The target is a calcineurin-like phosphoesterase superfamily protein, or possibly one domain of it, from an unclassified Butyrivibrio. Its site combines a loop, offering exposed backbone and acidic side chains, with a hydrophobic patch on a neighbouring helix.

Target sequence: MNYYTSDLHFECQEIFDRTNRPFKDLDEMKDVIIRNINETVSPNDTLYILGDIACADYDPTIELKEMNCAKVLIKGNHDARWMHHRHFRHQFEEIHSIKAVRENDTKIVLCHYPLAEWDGYWKGYWHFYGHIHNSTEGASLIMSKIKRTVNVGVDVNEFKPKTAAELMNIRKD

Our first template is a 71-residue minibinder: GLEPEEYRFKNGNIELIVEIYDLKDYEDKDDLDLEYAIHIGELKAKGLTDDETIKEFYRYAEKAKELFLNR

A model of the two together, with the target as the first chain:
Amino acid sequence: MNYYTSDLHFECQEIFDRTNRPFKDLDEMKDVIIRNINETVSPNDTLYILGDIACADYDPTIELKEMNCAKVLIKGNHDARWMHHRHFRHQFEEIHSIKAVRENDTKIVLCHYPLAEWDGYWKGYWHFYGHIHNSTEGASLIMSKIKRTVNVGVDVNEFKPKTAAELMNIRKD
Amino acid sequence: GLEPEEYRFKNGNIELIVEIYDLKDYEDKDDLDLEYAIHIGELKAKGLTDDETIKEFYRYAEKAKELFLNR
């Protein structure tokens, strides 16, 4: 079973404050997010993380090891620094900038960034993205008008990973 | 990884960054036939309604796509 999440932002006080995350502090947030992953995703399942695991200056390898599942990274703007570190890369089965997966009789285009145009729209394909958190302005406004696009970030998904079916049900127009 | 081509647009009411990924060399093992993708890098609007903001976005996104295809 594949699960999707993004924008965990471990150790990032600016994001914690800006998105108004409902935790006592960064340590509680991290504990809850990791617990949610381990209670939801089994060891034989795969977690797709659509980027921004932690603050750009923080190596999240310890936290990744605490997630008891197979992991695939779709890179975000905060992850690039750690691509040269073997212990970080070894936490993932695969690492991509953009990837398509086949689920629920369709294809899903995975990218950290919200895409306003991709070839799959006219073919009935879906797009899962992160990056914009719980924003309701700018890119969020545009994405709200594009069918079959879903924000998988923790800020709009109860800080829990979700299956493609659950995420698609959010946008069933 | 991929690095996008970046296109910046600004007037008195809007600041927009459009990023376009060239996917021609990014082989898709799962039958994904994408030659490019358009990312909304930044969109800030002042003094515009939601409908006006959407209209301005698509106007500039079309310009960015034309520049990208002719690069």
């Amino acid at each position: 079973m594949n699960y999707y999440t993004s924008d965990l932002h471990f150790e990032c006080q600016e994001i914690f404050d800006r998105t108004n995350r409902p935790f006592k502090d960064l340590d509680e947030m991290k504990d809850v997010i990791i617990r949610n992953i381990n209670e939801t995703v089994s060891p034989n399942d795969t977690l797709y993380i659509l980027g921004d695991i932690a603050c750009a200056d923080y190596d999240p390898t310890i936290e990744l090891k605490e997630m008891n599942c197979a992991k695939v990274l779709i890179k975000g703007n905060h992850d690039a620094r750690w691509m040269h570190h073997r212990h970080f890369r070894h936490q993932f089965e695969e690492i991509h900038s953009i990837k398509a997966v086949r689920e629920n009789d369709t294809k899903i285009v995975l990218c950290h960034y919200p895409l306003a145009e991709w070839d799959g729209y006219w073919k009935g394909y879906w797009h899962f993205y992160g990056h914009i958190h719980n924003s309701t302005e700018g890119a969020s406004l545009i994405m709200s008008k594009i069918k079959r696009t879903v924000n998988v970030g923790v800020d709009v998904n109860e800080f829990k990973p979700k299956t493609a079916a659950e995420l698609m049900n959010i946008r069933k127009d | 990884g991929l690095e996008p081509e970046e296109y910046r647009f600004k007037n008195g009411n809007i600041e927009l960054i459009v990023e376009i990924y060239d996917l021609k060399d990014y082989e898709d093992k799962d039958d994904l036939d994408l030659e490019y993708a358009i990312h909304i890098g930044e969109l800030k609007a002042k003094g515009l309604t939601d409908d006006e903001t959407i209209k301005e976005f698509y106007r500039y996104a079309e310009k960015a796509k034309e520049l990208f295809l002719n690069r």

All structures and outcomes here are computed, so treat them as plausible predictions that no measurement has confirmed.

## Round 1: Ile40→Leu

How does the Ile40→Leu variant bind compared with the template? More weakly, by prediction, so Ile40 stays. On the binder's third strand, isoleucine touches target Ala116, Ala139 and Ile142 and pairs its backbone with Pro114. Leucine loses Ala116 and that hydrogen bond, suggesting that β-branching helps position the strand.

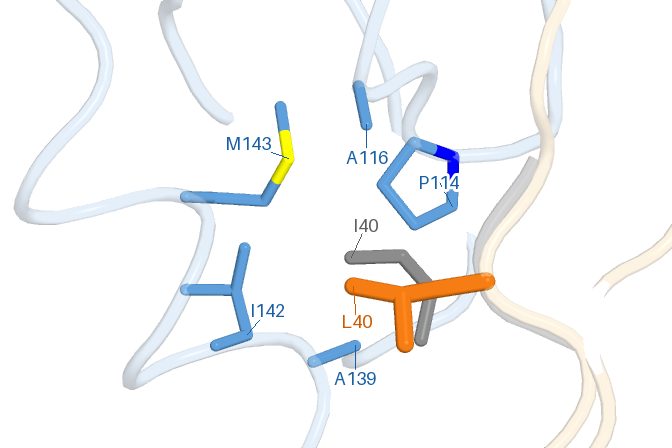
Ile40→Leu, with the old side chain gray, the new one orange, and target residues, including Pro114, Ala116 and Ile142, blue. The close-ups each come from a single predicted structure, whose polar contacts are dashed; the description keeps to bonds found in a majority of the models.

## Round 2: Phe57→Leu

Is Phe57→Leu neutral for binding? No, it is predicted to be very detrimental and is dropped. From the binder's helix, phenylalanine rests against target Ala116 and Ile142. With leucine the binder cannot be placed reliably, perhaps because the smaller side chain underfills this patch.

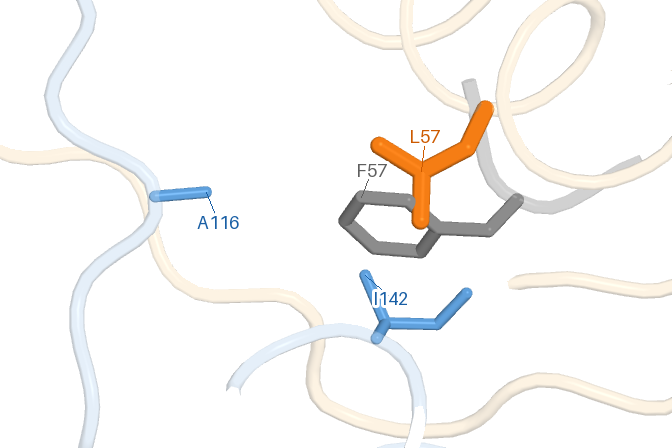
Phe57→Leu beside target Ala116 and Ile142.

## Round 3: Asp33→Leu

Would Asp33→Leu make the complex more or less stable? Far less stable, as modelled, so we keep aspartate. This binder loop residue lies near target Asp119, and removing a like charge might seem helpful. Yet no dependable arrangement emerges, a result the starting contacts do not explain.

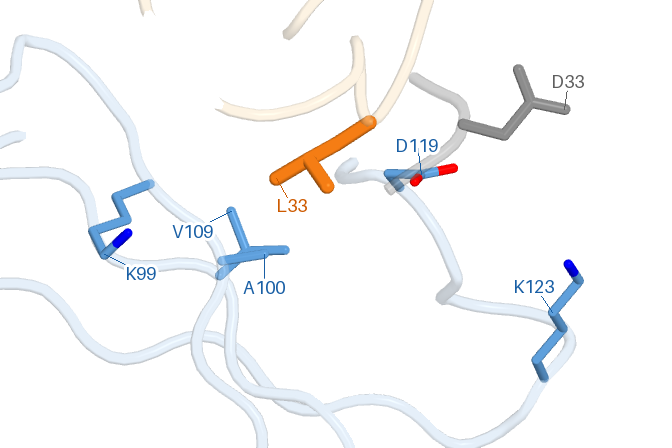
Asp33→Leu with target Val109, Asp119 and Lys123.

## Round 4: Tyr36→Asp

Does Tyr36→Asp raise, lower or preserve binding? It lowers predicted binding, and tyrosine remains. On the binder's third strand, Tyr36 lies against target Glu117 and hydrogen-bonds to it. Aspartate gives up both interactions and probably repels the glutamate.

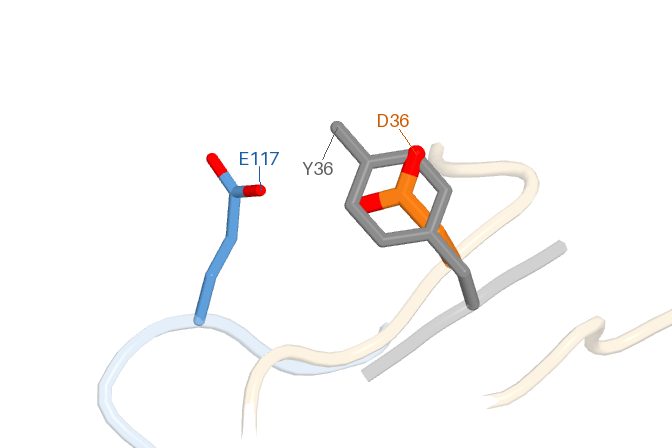
Tyr36→Asp next to target Glu117.

## Round 5: Ile54→Val

What is the effect of Ile54→Val? It is favourable: computed binding improves, and this becomes the template. Both side chains reach from the binder's helix to target Leu141, Ile142 and Lys145, so the contacts leave the gain unexplained.

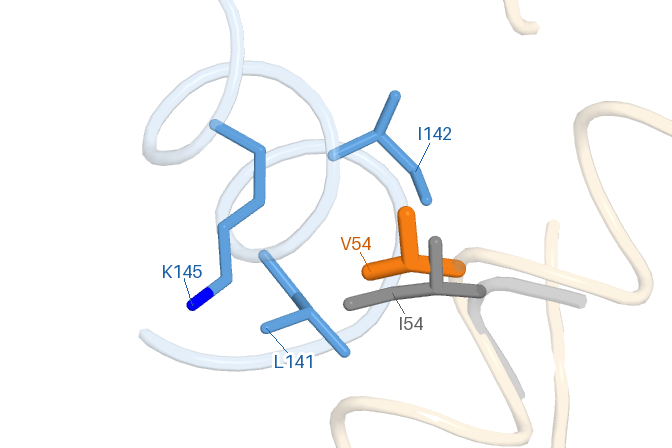
Ile54→Val against target Leu141, Ile142 and Lys145.

## Round 6: Asp28→Glu

How does the Asp28→Glu variant compare with the template? It is predicted to bind about as well and is not adopted. Aspartate in this binder loop has no lasting partner, whereas glutamate hydrogen-bonds to target His96, and binder Asp31 gains contact with target Arg102. Extra contacts evidently need not bring a benefit.

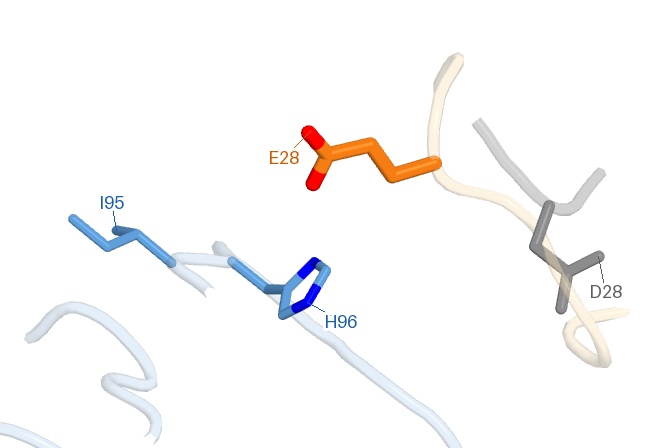
Asp28→Glu near target Ile95 and His96, with the old binder overlaid on the new pose.

## Round 7: Tyr21→His, Asp31→Leu, Phe57→Asp

Are Tyr21→His, Asp31→Leu and Phe57→Asp together neutral? No, predicted binding suffers greatly, and the template stands. Beforehand, the binder's second-strand Tyr21 grazes target Tyr113, loop residue Asp31 makes a backbone hydrogen bond with target Lys107, and Phe57 covers target Ala116 and Ile142. Afterwards, the binder's placement is uncertain. A charge on the hydrophobic patch is a plausible cause, but no mutation is isolated.

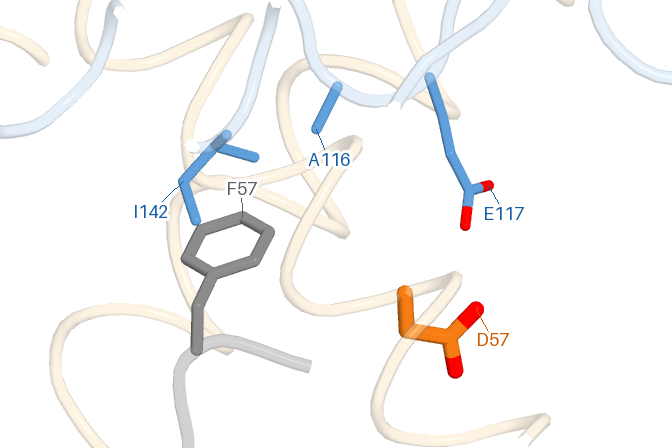
Phe57→Asp by target Ala116, Glu117 and Ile142, with the variant overlaid on the earlier pose.

## Round 8: Glu19→Tyr, Asp28→Glu, Leu34→Lys

With Glu19→Tyr, Asp28→Glu and Leu34→Lys, is the complex more or less stable? More stable, by prediction, and all three enter the template. In the binder's loop, Lys34 keeps leucine's contact with target Trp118 and backbone hydrogen bond to Asp119, adding packing against Glu117 and Asp119 and a salt bridge to Glu117. A positive charge should suit this acidic stretch, though we cannot credit it alone.

Binder position 19, on the second strand, has no steady partner before or after, while Glu28 now brushes target Ile98, Lys99 and Ala100. Elsewhere, binder Tyr21 gains target Ile98, Asp31 loses its bond to target Lys107, and His39 leaves target Pro114.

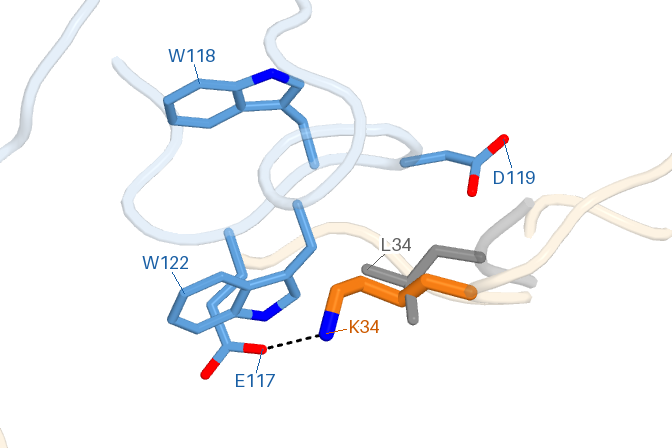
Leu34→Lys among target Glu117, Trp118 and Asp119.

## Round 9: His39→Ala

Does His39→Ala raise, lower or preserve binding? It raises predicted binding and is carried forward. Either residue on the binder's third strand touches target Tyr113. With alanine, however, binder Tyr19, Tyr21 and Leu23 gain contacts with target Tyr113, Cys111 and Ile98, respectively. The smaller side chain seems to let its neighbours settle closer.

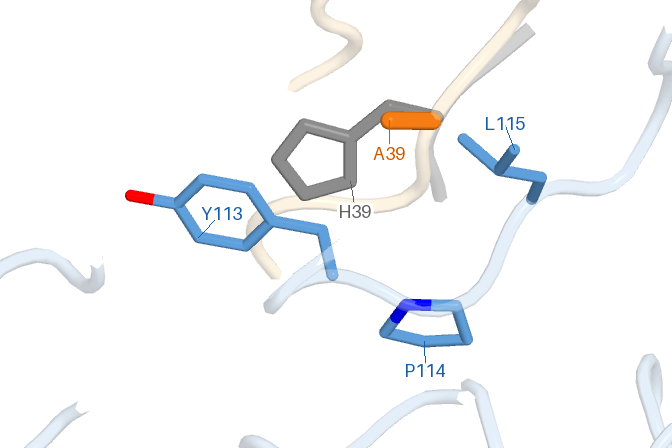
His39→Ala beside target Tyr113, Pro114 and Leu115.

## Round 10: Val54→Ile

What effect does Val54→Ile have? It is neutral: modelled binding is about unchanged, and valine stays. This binder helix position still meets target Leu141, Ile142 and Lys145. Valine's earlier advantage may therefore depend on the surrounding sequence.

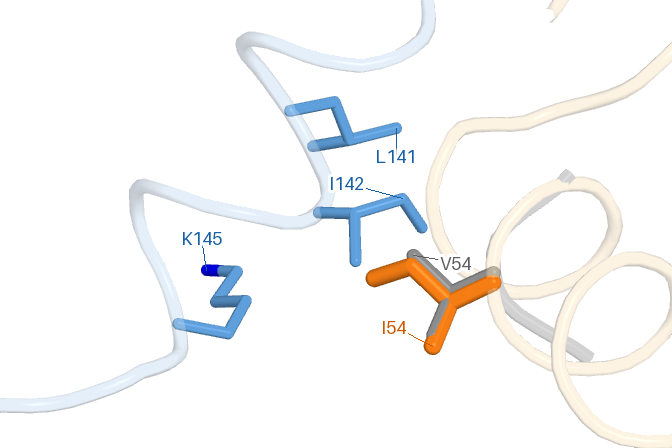
Val54→Ile against target Leu141, Ile142 and Lys145.

## Round 11: Tyr19→His, Asp31→Trp, Phe57→Ala

How does a variant with Tyr19→His, Asp31→Trp and Phe57→Ala bind? More weakly than the template, as computed, so it is set aside. Binder His19 retains target Tyr113. Where Asp31 only skims target Asp119 and Lys123, tryptophan spreads over Ile98, Lys99, Ala100, Val109 and Asp119. Binder Ala57, however, loses target Ala116 and scarcely reaches Ile142.

Among other shifts, binder Glu3 gains a salt bridge with target Lys75, while binder Asp33 loses one with target Lys123. Removing the phenyl ring may outweigh the gains, but the effects cannot be separated.

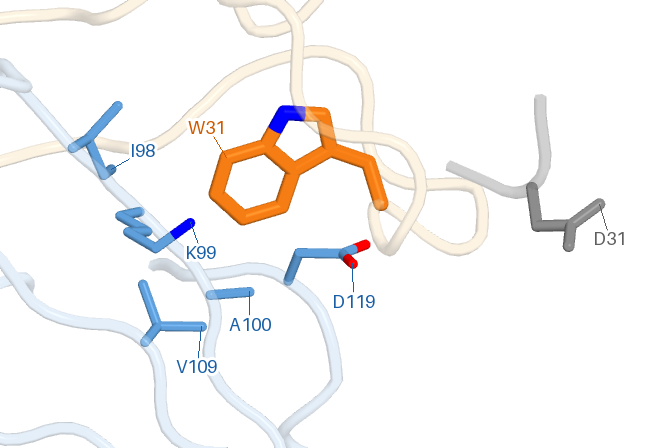
Asp31→Trp with target Ile98, Val109 and Asp119, the old binder overlaid on the new pose.

## Round 12: Tyr19→Asn

Is Tyr19→Asn a neutral mutation? No, it sharply reduces predicted binding and is discarded. The binder's tyrosine leans on target Tyr113, and with asparagine no convincing complex appears. Lost ring packing may contribute, though earlier templates dock with glutamate here, so that is at best a partial explanation.

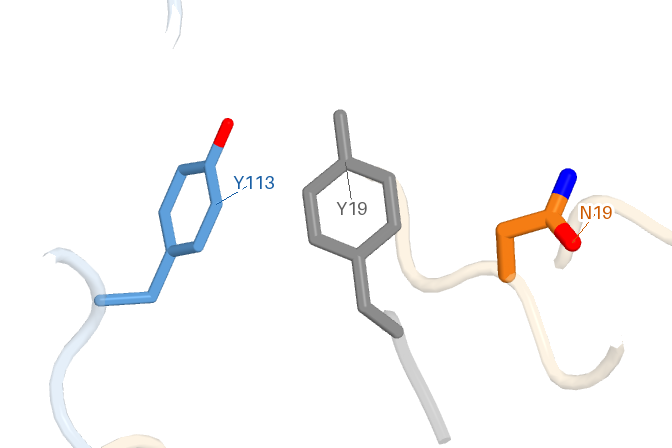
Tyr19→Asn near target Tyr113, with the variant overlaid on the earlier pose.

## Round 13: Ala37→His

Would Ala37→His leave the complex more or less stable? Less stable, by prediction, so alanine remains. From the binder's third strand, alanine touches only target Leu115. Histidine adds target Ile98, Val109, Trp118 and Asp119, hydrogen-bonding to the Asp119 backbone. Binder Asp31 also gains a backbone hydrogen bond with target Lys123, but binder Leu23 loses target Ile98. The ring may crowd a snug interface.

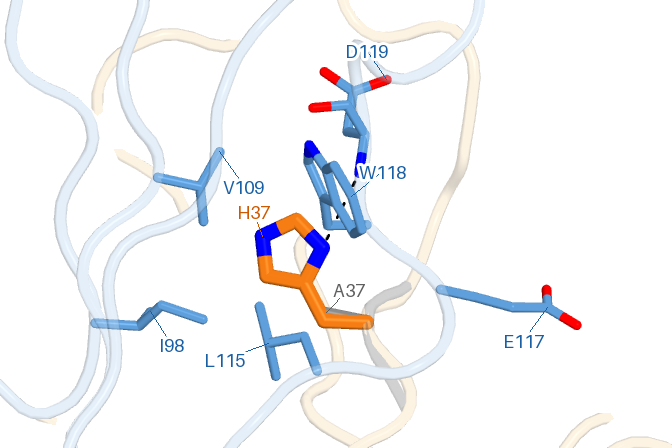
Ala37→His among target Ile98, Val109, Leu115, Trp118 and Asp119.

## Round 14: Leu43→Lys

Does Leu43→Lys raise, lower or preserve binding? It greatly lowers computed binding, and we keep leucine. On the binder's third strand, Leu43 meets target Gly138 and Ile142, whereas lysine retains only Gly138. Binder Thr53 also loses target Leu141. Charge probably suits this hydrophobic patch poorly, and gains elsewhere, including binder Tyr58 against target Ile142, do not compensate.

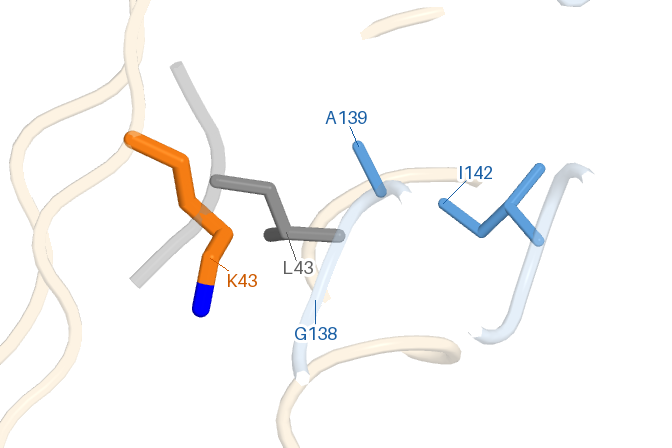
Leu43→Lys beside target Gly138, Ala139 and Ile142.

## Round 15: Glu27→Thr, Ile38→Trp, Tyr58→Phe

What is the joint effect of Glu27→Thr, Ile38→Trp and Tyr58→Phe? It is strongly unfavourable for predicted binding, and none is kept. In the template, loop residue Glu27 has no regular partner, helix residue Tyr58 grazes target Ile142 and Ile146, and strand residue Ile38 pairs its backbone with target Ala116 and Glu117. The variant finds no trustworthy placement. Bulky tryptophan might disrupt that pairing, although it is not tested alone.

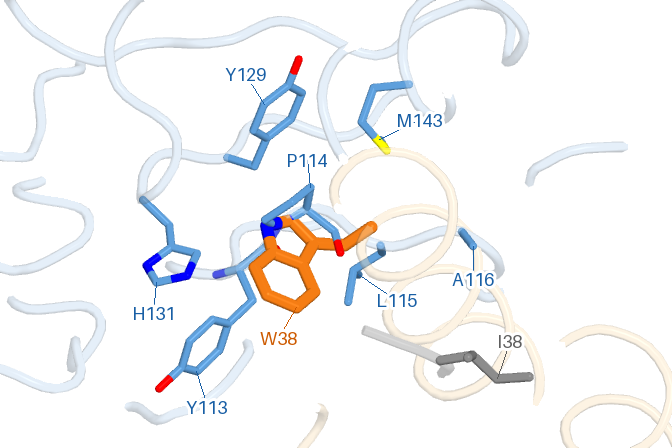
Ile38→Trp near target Pro114, Ala116 and Met143, with the variant overlaid on the earlier pose.

## Round 16: Glu27→Ile

How does the Glu27→Ile variant bind? Much as the template does, by prediction, so glutamate stays. Previously without a steady contact, this binder loop position now lightly touches target Ile98, while binder Lys34 loses its packing against target Glu117. Position 27 appears peripheral.

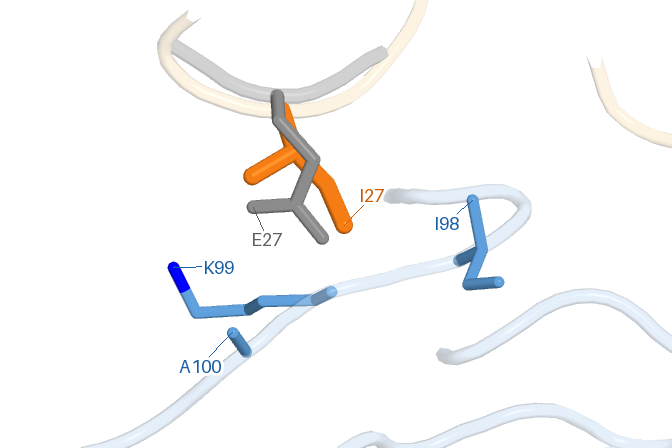
Glu27→Ile near target Ile98, Lys99 and Ala100.

## Round 17: Ala39→His, Lys55→Glu, Lys63→Glu

Are Ala39→His, Lys55→Glu and Lys63→Glu neutral together? No, they weaken modelled binding and are left out. Binder helix positions 55 and 63 make no sustained target contact either way. His39 still touches target Tyr113, but binder Tyr19, Tyr21 and Leu23 lose the contacts gained in round 9. That reversal points to histidine's bulk, without excluding an effect of the charges.

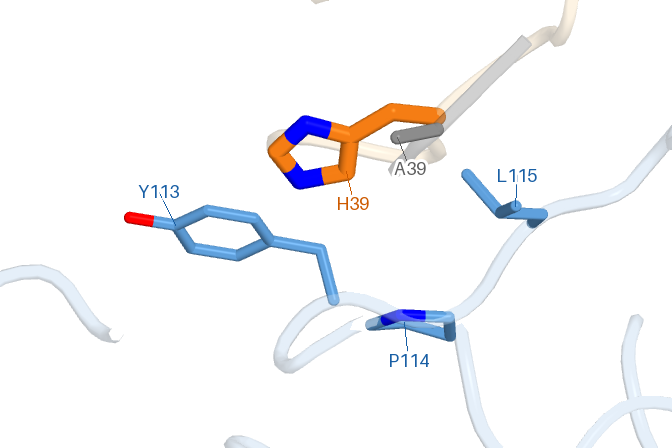
Ala39→His beside target Tyr113, Pro114 and Leu115.

## What this target wants

The best design comes from round 9 and carries Glu19→Tyr, Asp28→Glu, Leu34→Lys, His39→Ala and Ile54→Val. It is predicted to bind far better than the starting design, with a confidently modelled interface.

Its sequence is: GLEPEEYRFKNGNIELIVYIYDLKDYEEKDDLDKEYAIAIGELKAKGLTDDETVKEFYRYAEKAKELFLNR

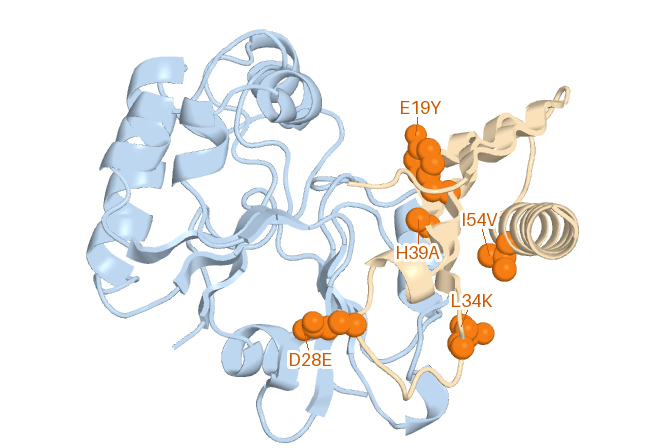
The final complex, with the target pale blue, the binder pale orange, and side chains that differ from the start as orange spheres.

The predictions favour a binder strand whose Ile38 and Ile40 pair with the target backbone at Pro114, Ala116 and Glu117. Small side chains at binder positions 37 and 39 appear to leave room for Tyr19, Tyr21 and Leu23 to reach target Tyr113, Cys111 and Ile98. Around target Leu141 and Ile142, the preference is for hydrophobic binder residues: leucine at 43, valine or isoleucine at 54, and phenylalanine at 57.

Near target Glu117, the favoured binder has lysine at 34 and 65, and tyrosine rather than aspartate at 36. It also keeps Asp33, which ends up in a salt bridge with target Lys123. The predictions argue against putting charge on the hydrophobic patch, placing an acid at binder position 36, shrinking the binder's aromatic residues at 19 and 57, or adding bulk along the paired strand, even when that bulk makes new contacts.